The target was an archaeal protein containing a DUF6036 domain. Its binding site combined hydrophobic side chains from helices and strands with neighboring loops and charged residues.

Target sequence: MRTMEEILKDVCSYLNSKGIDYVLIGGIAVIAYGNPRTTVDIDIIIQLEKEDIKEFAEFLKSEGFFSDPHDLKKALDEKSHFTAEMKDTLFRIDLKGVYSKNDRRTMNNRKKIEFEGIPMFIASPEDTIAHKLLYGSEQDINDAEGIYIRQLKRLNISYLKKICKEMNVEEDLDKMQKKLNDVLNEMGEDT

Starting minibinder, 63 residues: QTEDEKYDIEKGFLYLFARGRGPFDPETAEKLDKLMARFDRADTEGKAKVLEEMKEVIDAYFR

A model of the two together, with the target as the first chain:
Amino acid sequence: MRTMEEILKDVCSYLNSKGIDYVLIGGIAVIAYGNPRTTVDIDIIIQLEKEDIKEFAEFLKSEGFFSDPHDLKKALDEKSHFTAEMKDTLFRIDLKGVYSKNDRRTMNNRKKIEFEGIPMFIASPEDTIAHKLLYGSEQDINDAEGIYIRQLKRLNISYLKKICKEMNVEEDLDKMQKKLNDVLNEMGEDT
Amino acid sequence: QTEDEKYDIEKGFLYLFARGRGPFDPETAEKLDKLMARFDRADTEGKAKVLEEMKEVIDAYFR
Repeated sequence: MRTMEEILKDVCSYLNSKGIDYVLIGGIAVIAYGNPRTTVDIDIIIQLEKEDIKEFAEFLKSEGFFSDPHDLKKALDEKSHFTAEMKDTLFRIDLKGVYSKNDRRTMNNRKKIEFEGIPMFIASPEDTIAHKLLYGSEQDINDAEGIYIRQLKRLNISYLKKICKEMNVEEDLDKMQKKLNDVLNEMGEDT
Repeated sequence: QTEDEKYDIEKGFLYLFARGRGPFDPETAEKLDKLMARFDRADTEGKAKVLEEMKEVIDAYFR
């Protein structure tokens, strides 16, 4: 039975070995920077060239995912998401290309980390907060708040404000900051 | 990338990967929650120690 650890390591090792640019986003970025939680999704922005499509689709198939190279090519051509599901599990890999200015920014500002000897590229905490505010569900807001609190001393606040303005979520950021500053002050004053 | 940032990231992935191997019983889940809370309050050296303790708890549970 495949584990999330094995899948994530194998995918990152494959992409690294091929020199394919990518960035892990969404739940994985939350796990890296925010509150502890689990996920069964691996969300990736990937710079996949036409000549790499077939081999990458076959790699995903060899990992146990339903992966059709024609469907992958079509998704990239249409600038849509490609989802590969693993048989008899809930594990999914959700891929998109570099389609928008926000995708390019996220890719360009990705953080390189190393986990157990394997380089992994993940979205910055700032880009992750901004995207979570954009989606705006209760869980997304909780994810954004967790990252903000836990990363506060290292966050580039000027950059975060800039990208939130560009994404039209600056008011959401202001509301979150006010809420969290009040909470942080109460904790400091009580202790 | 600071050591503190590296430990924060390692803590998150360690938790994710351990939970992916199956659910913990309530006693073990509580131990891990307490270790996670200690991690959040620890300095960089303390974070390294908490990570080691988390690994021991997880390894013992799945052994």

All structures and outcomes here came from computation, and no affinity was measured.

The binder initially made most of its contacts through its first helix. Its I9, F13, L16 and F17 covered a patch including target M4, L8, I28, I31, A32, I113 and F115, while its D4 and D8 formed salt bridges with target R154. Each mutant was built from, and compared with, the best design so far, called the template.

Changing E to I at position 10 and Y to W at position 15 seemed to hurt predicted binding badly. In the first helix, binder E10 had grazed target F115, and Y15 had rested against target P36 and R37. The mutant had no reliable pose to explain the drop, and the template stayed.

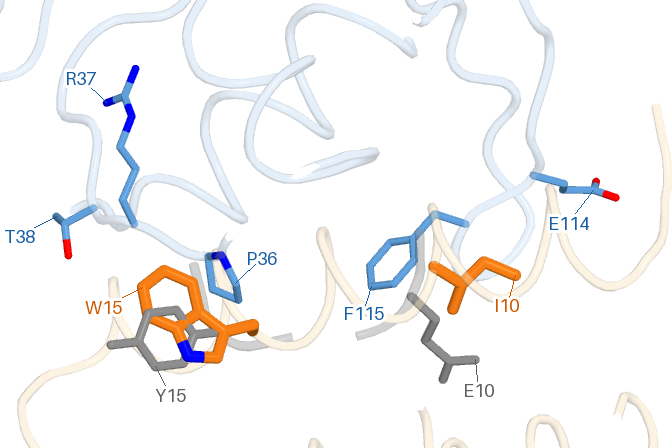
E10I and Y15W near target P36, R37 and F115, with old side chains gray, new ones orange and target residues blue. Here and below, any dashes link polar atoms that lie close in one sampled model; only those that persist from model to model count as bonds in the text.

The mutant with F to Y at positions 13 and 17 was predicted to bind far worse and was dropped. Binder F13 had lain against target L8, I28, A32, I113 and F115, and F17 against M4, E5, L8 and F115. No convincing pose emerged. Burying hydroxyl groups in such greasy surroundings was plausibly costly, though either replacement could have been responsible.

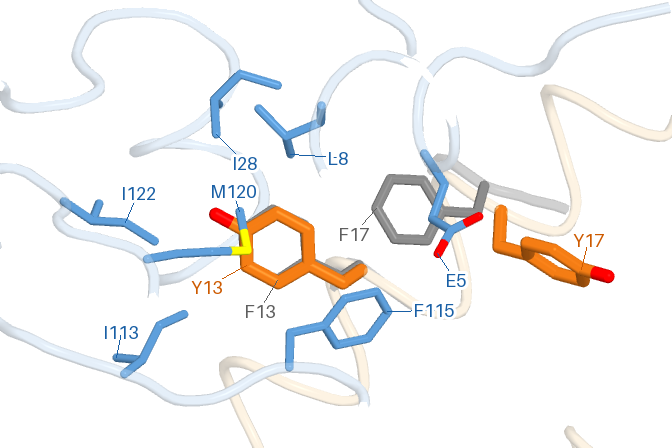
F13Y and F17Y near target L8, I28, I113 and F115.

Next came F to Q at position 13 and L to F at position 16. Against the template, this mutant was far weaker in the prediction and was discarded. Binder L16 had touched target M4, I31 and T38. The new pose was uncertain, but a polar amide seemed a poor substitute for the F13 ring in the hydrophobic patch.

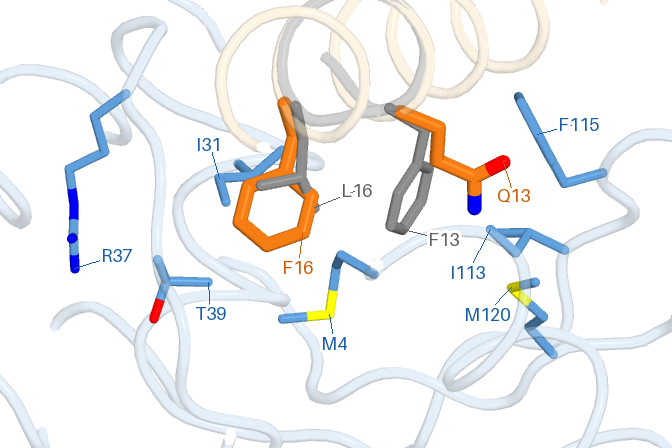
F13Q and L16F, laid onto the template's pose, near target M4, I31, I113 and F115.

Replacing G with Q at position 20 and F with L at position 24 was classed as enhancing predicted affinity. Where glycine had made no steady contact, binder Q20 reached target M4 and hydrogen-bonded to the backbone of T39. Loop position 24 stayed off the target before and after. That suggested Q20 supplied the gain, although it was not tested alone. This mutant became the template.

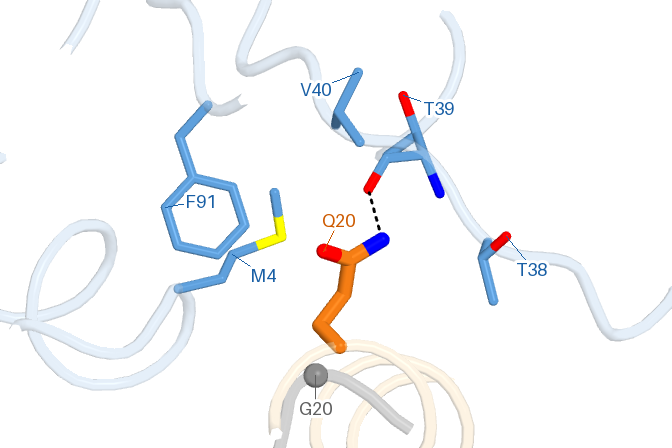
G20Q near target M4 and T39.

Checked in silico, G to E at position 12 with D to N at position 40 looked like a large downgrade. Binder E12 leaned on target I31, which glycine had only brushed, and formed a salt bridge with R150. However, position 40 in the second helix lost its own bridge to R150, and binder Y15 and L16 lost contacts with target P36, R37 and T38. The new bridge apparently could not compensate, so the template stood.

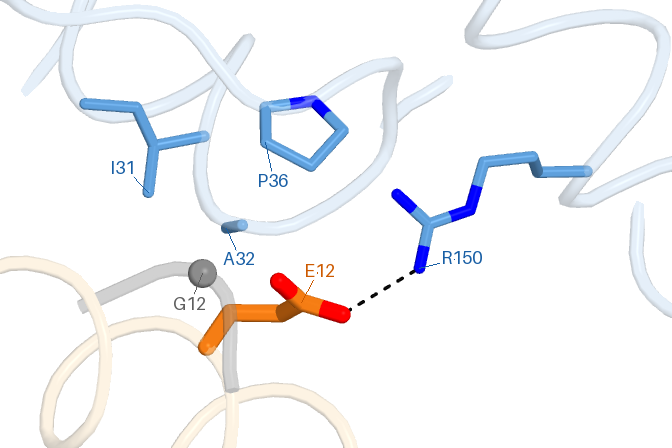
G12E near target I31 and R150.

Switching K to I at position 11 and Q to H at position 20 seemed to hurt computed binding, and neither was kept. The isoleucine removed a positive charge from beside target R150. Binder H20 preserved the contact with target M4 and the bond to T39, and also reached V40 and F91. Both looked favorable, so the contacts did not explain the result.

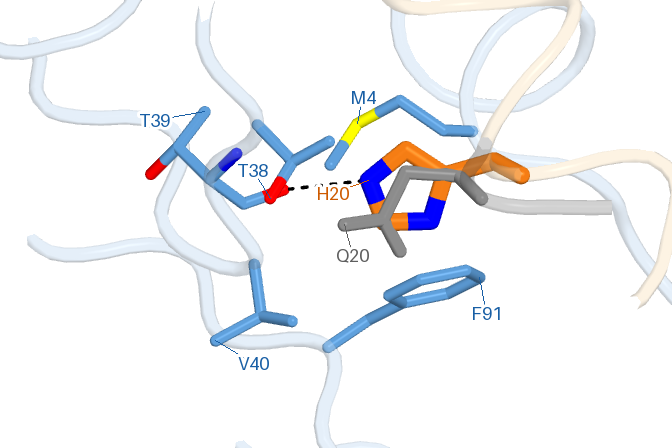
Q20H near target M4, T39, V40 and F91.

A mutant combining G to N at position 12, L to S at position 14 and L to F at position 16 was predicted to bind better. Binder N12 hydrogen-bonded to the backbone of target A32, something a glycine had no side chain to do. S14 just reached target F115, and F16 kept the leucine's contact with I31 but not T38. Binder Q1 also engaged target K111 and K112. All three replacements entered the template. Since F16 was tolerated here, suspicion for the earlier loss shifted toward Q13.

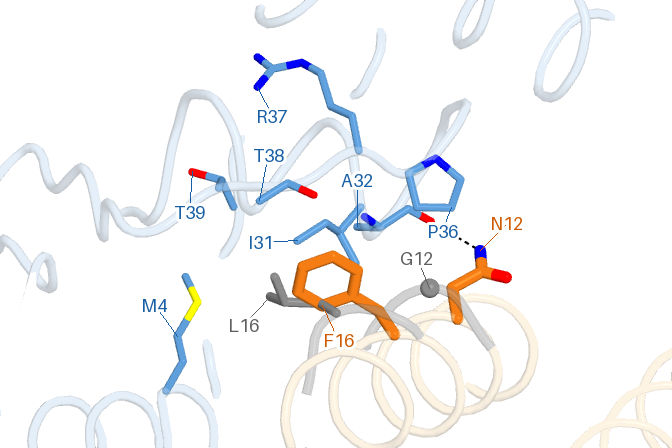
G12N and L16F near target I31, A32 and T38.

Then came I to F at position 9 and R to Y at position 21. Relative to the template, the modelled binding was far weaker, and both were rejected. Binder I9 had fitted against target A32, Y33 and I113, while R21 had touched T3. A rigid ring may have been too bulky at position 9, but without a dependable pose this remained a guess.

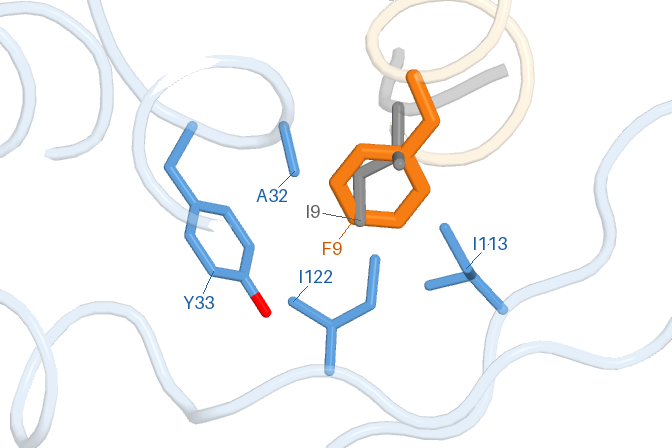
I9F near target A32, Y33 and I113.

The pairing of N to A at position 12 and F to L at position 16 was rated as lowering predicted affinity. Binder A12 touched target I31 but could not make the hydrogen bond to A32, and binder Q1 let go of K111 and K112. L16 added contacts with target M4 and T38, and the binder's D40 bridge to R150 returned, evidently to insufficient effect. The template kept N12 and F16.

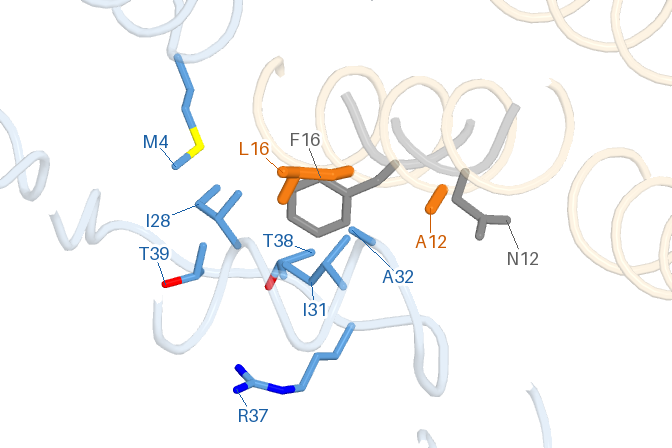
N12A and F16L near target M4, I31, A32 and T38.

Run on the current template, E to I at position 10 with Y to W at position 15 looked like a computed upgrade, and both were adopted. Binder I10 settled against target F115, a natural hydrophobic partner that glutamate had only skimmed. Position 15 had no steady contact either way. Binder F16 gained target M4 and V40, and Q20 moved its backbone bond from T39 to T38. The same pair had fared very poorly on the starting design, so its value depended on the surrounding sequence.

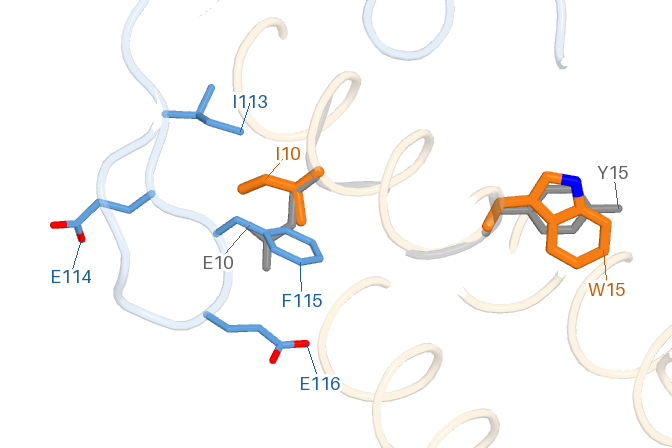
E10I and Y15W near target E114 and F115.

Changing S to N at position 14, F to Y at position 16 and Q to K at position 20 appeared to hurt greatly in the model, leaving the template in place. Binder S14 had been marginal to the interface, F16 had contacted target M4, I31, R37 and V40, and Q20 had bonded to T38. No trustworthy pose remained. A hydroxyl among nonpolar neighbors, or a lysine near target R37, might have been unfavorable.

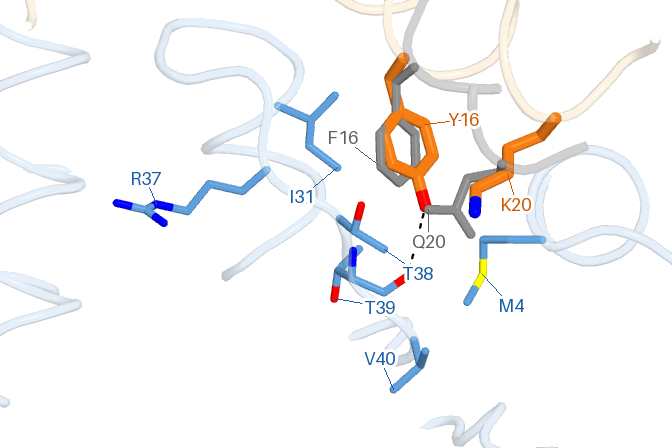
F16Y and Q20K near target M4, I31, R37, T38 and V40.

The mutant with I to E at position 10 and N to G at position 12 was expected to bind far worse and was set aside. These reversions loosened the binder's contact with target F115 and removed its hydrogen bond to A32. Binder D40 again bridged to target R150, without rescuing the design. The result supported I10 and N12 as a pair, without separating their contributions.

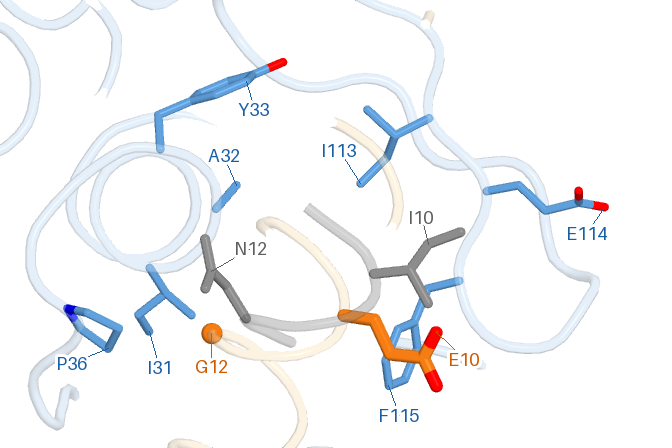
I10E and N12G near target I31, A32 and F115.

With S to D at position 14 and F to L at position 17, the comparison came out far weaker in predicted binding, so the template was retained. Binder F17 had covered target E5, L8 and F115, with S14 at the edge of F115. The mutant could not be placed with confidence. Leucine may have underfilled the site, or aspartate may have been unwelcome near the target's acidic E114 and E116.

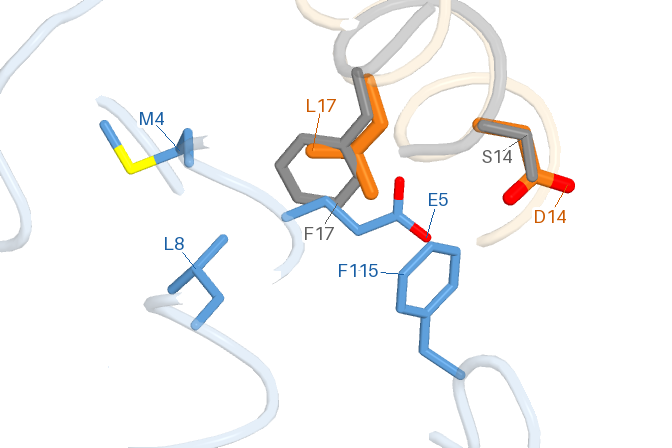
S14D and F17L near target E5, L8 and F115.

Replacing Q with M at position 1 and F with S at position 39 was judged to raise predicted affinity, giving a new template. At the binder's flexible tip, M1 kept the contact with target K111 and traded a hydrogen bond to K112 for packing against I113, which suited its nonpolar chain. Position 39 made no steady contact in either form. Binder F16 and Q20 lost some contacts, so the gain was only partly explained.

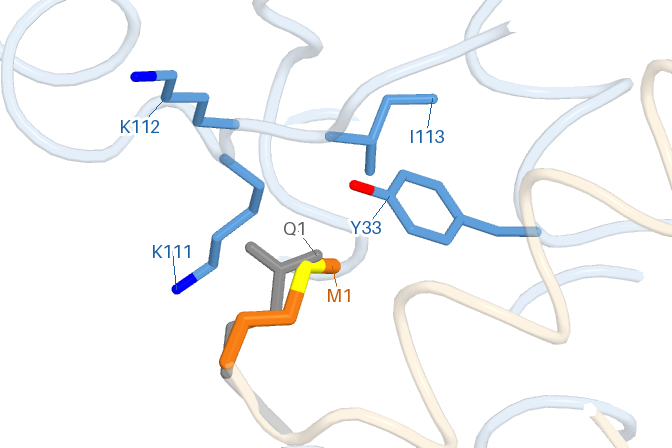
Q1M near target K111, K112 and I113.

Evaluated computationally, I to D at position 10, F to Q at position 17 and Y to F at position 61 looked like a downgrade and went no further. Binder Q17 hydrogen-bonded to target E5 and E116 but gave up the ring's contacts with M4, L8 and F115. D10 scarcely touched F115, and position 61 in the third helix stayed off the interface. The new polar bonds apparently did not repay the lost hydrophobic packing.

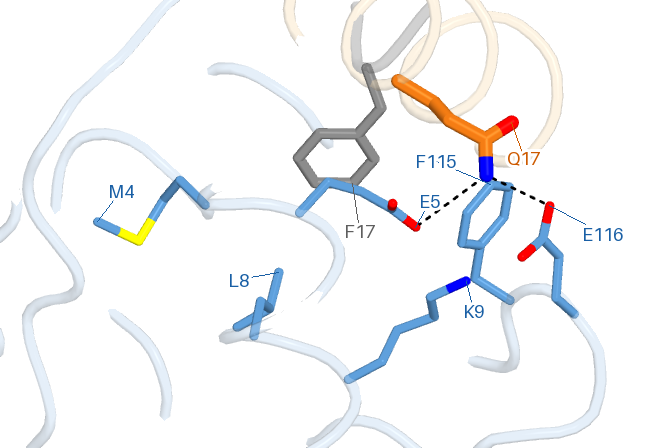
F17Q near target M4, E5, L8, F115 and E116.

The best design overall was the template that introduced M1 and S39. It was predicted to bind far better than the start, with a confidently modelled interface.

Final sequence: MTEDEKYDIIKNFSWFFARQRGPLDPETAEKLDKLMARSDRADTEGKAKVLEEMKEVIDAYFR

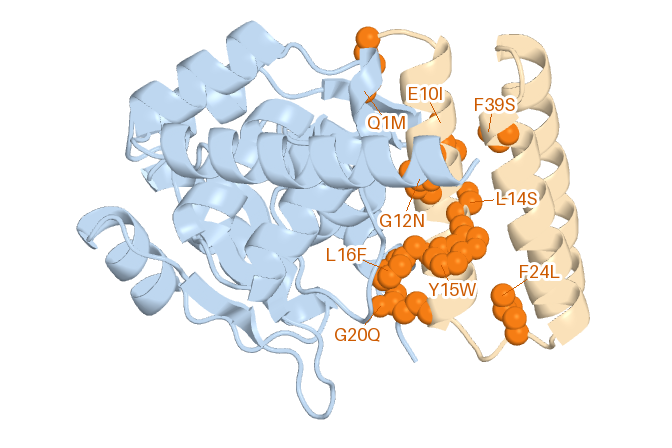
The final complex, with the target pale blue, the binder pale orange and side chains differing from the start as orange spheres.

For this target, the predictions favored a helix with a hydrophobic face: binder F13 against target I28, I31, A32, I113, F115 and I122, and F17 against M4, L8 and F115. Around these, they favored branched aliphatic side chains at binder positions 9 and 10, phenylalanine at 16 and methionine at 1. The preferred polar residues were an asparagine at 12 bonding to the target's A32 backbone, a glutamine at 20 beside target M4, and an aspartate at 8, never varied, pairing with target R154.

The predictions disfavored mutants carrying hydroxyl-bearing rings at binder positions 13, 16 or 17, glutamine at 13 or 17, leucine at 17, or a ring at 9. Acidic residues at 10 fared poorly once the neighboring positions had changed, and a salt bridge to target R150 proved dispensable. Because every replacement came with others, these preferences were inferences, best rechecked on each new template.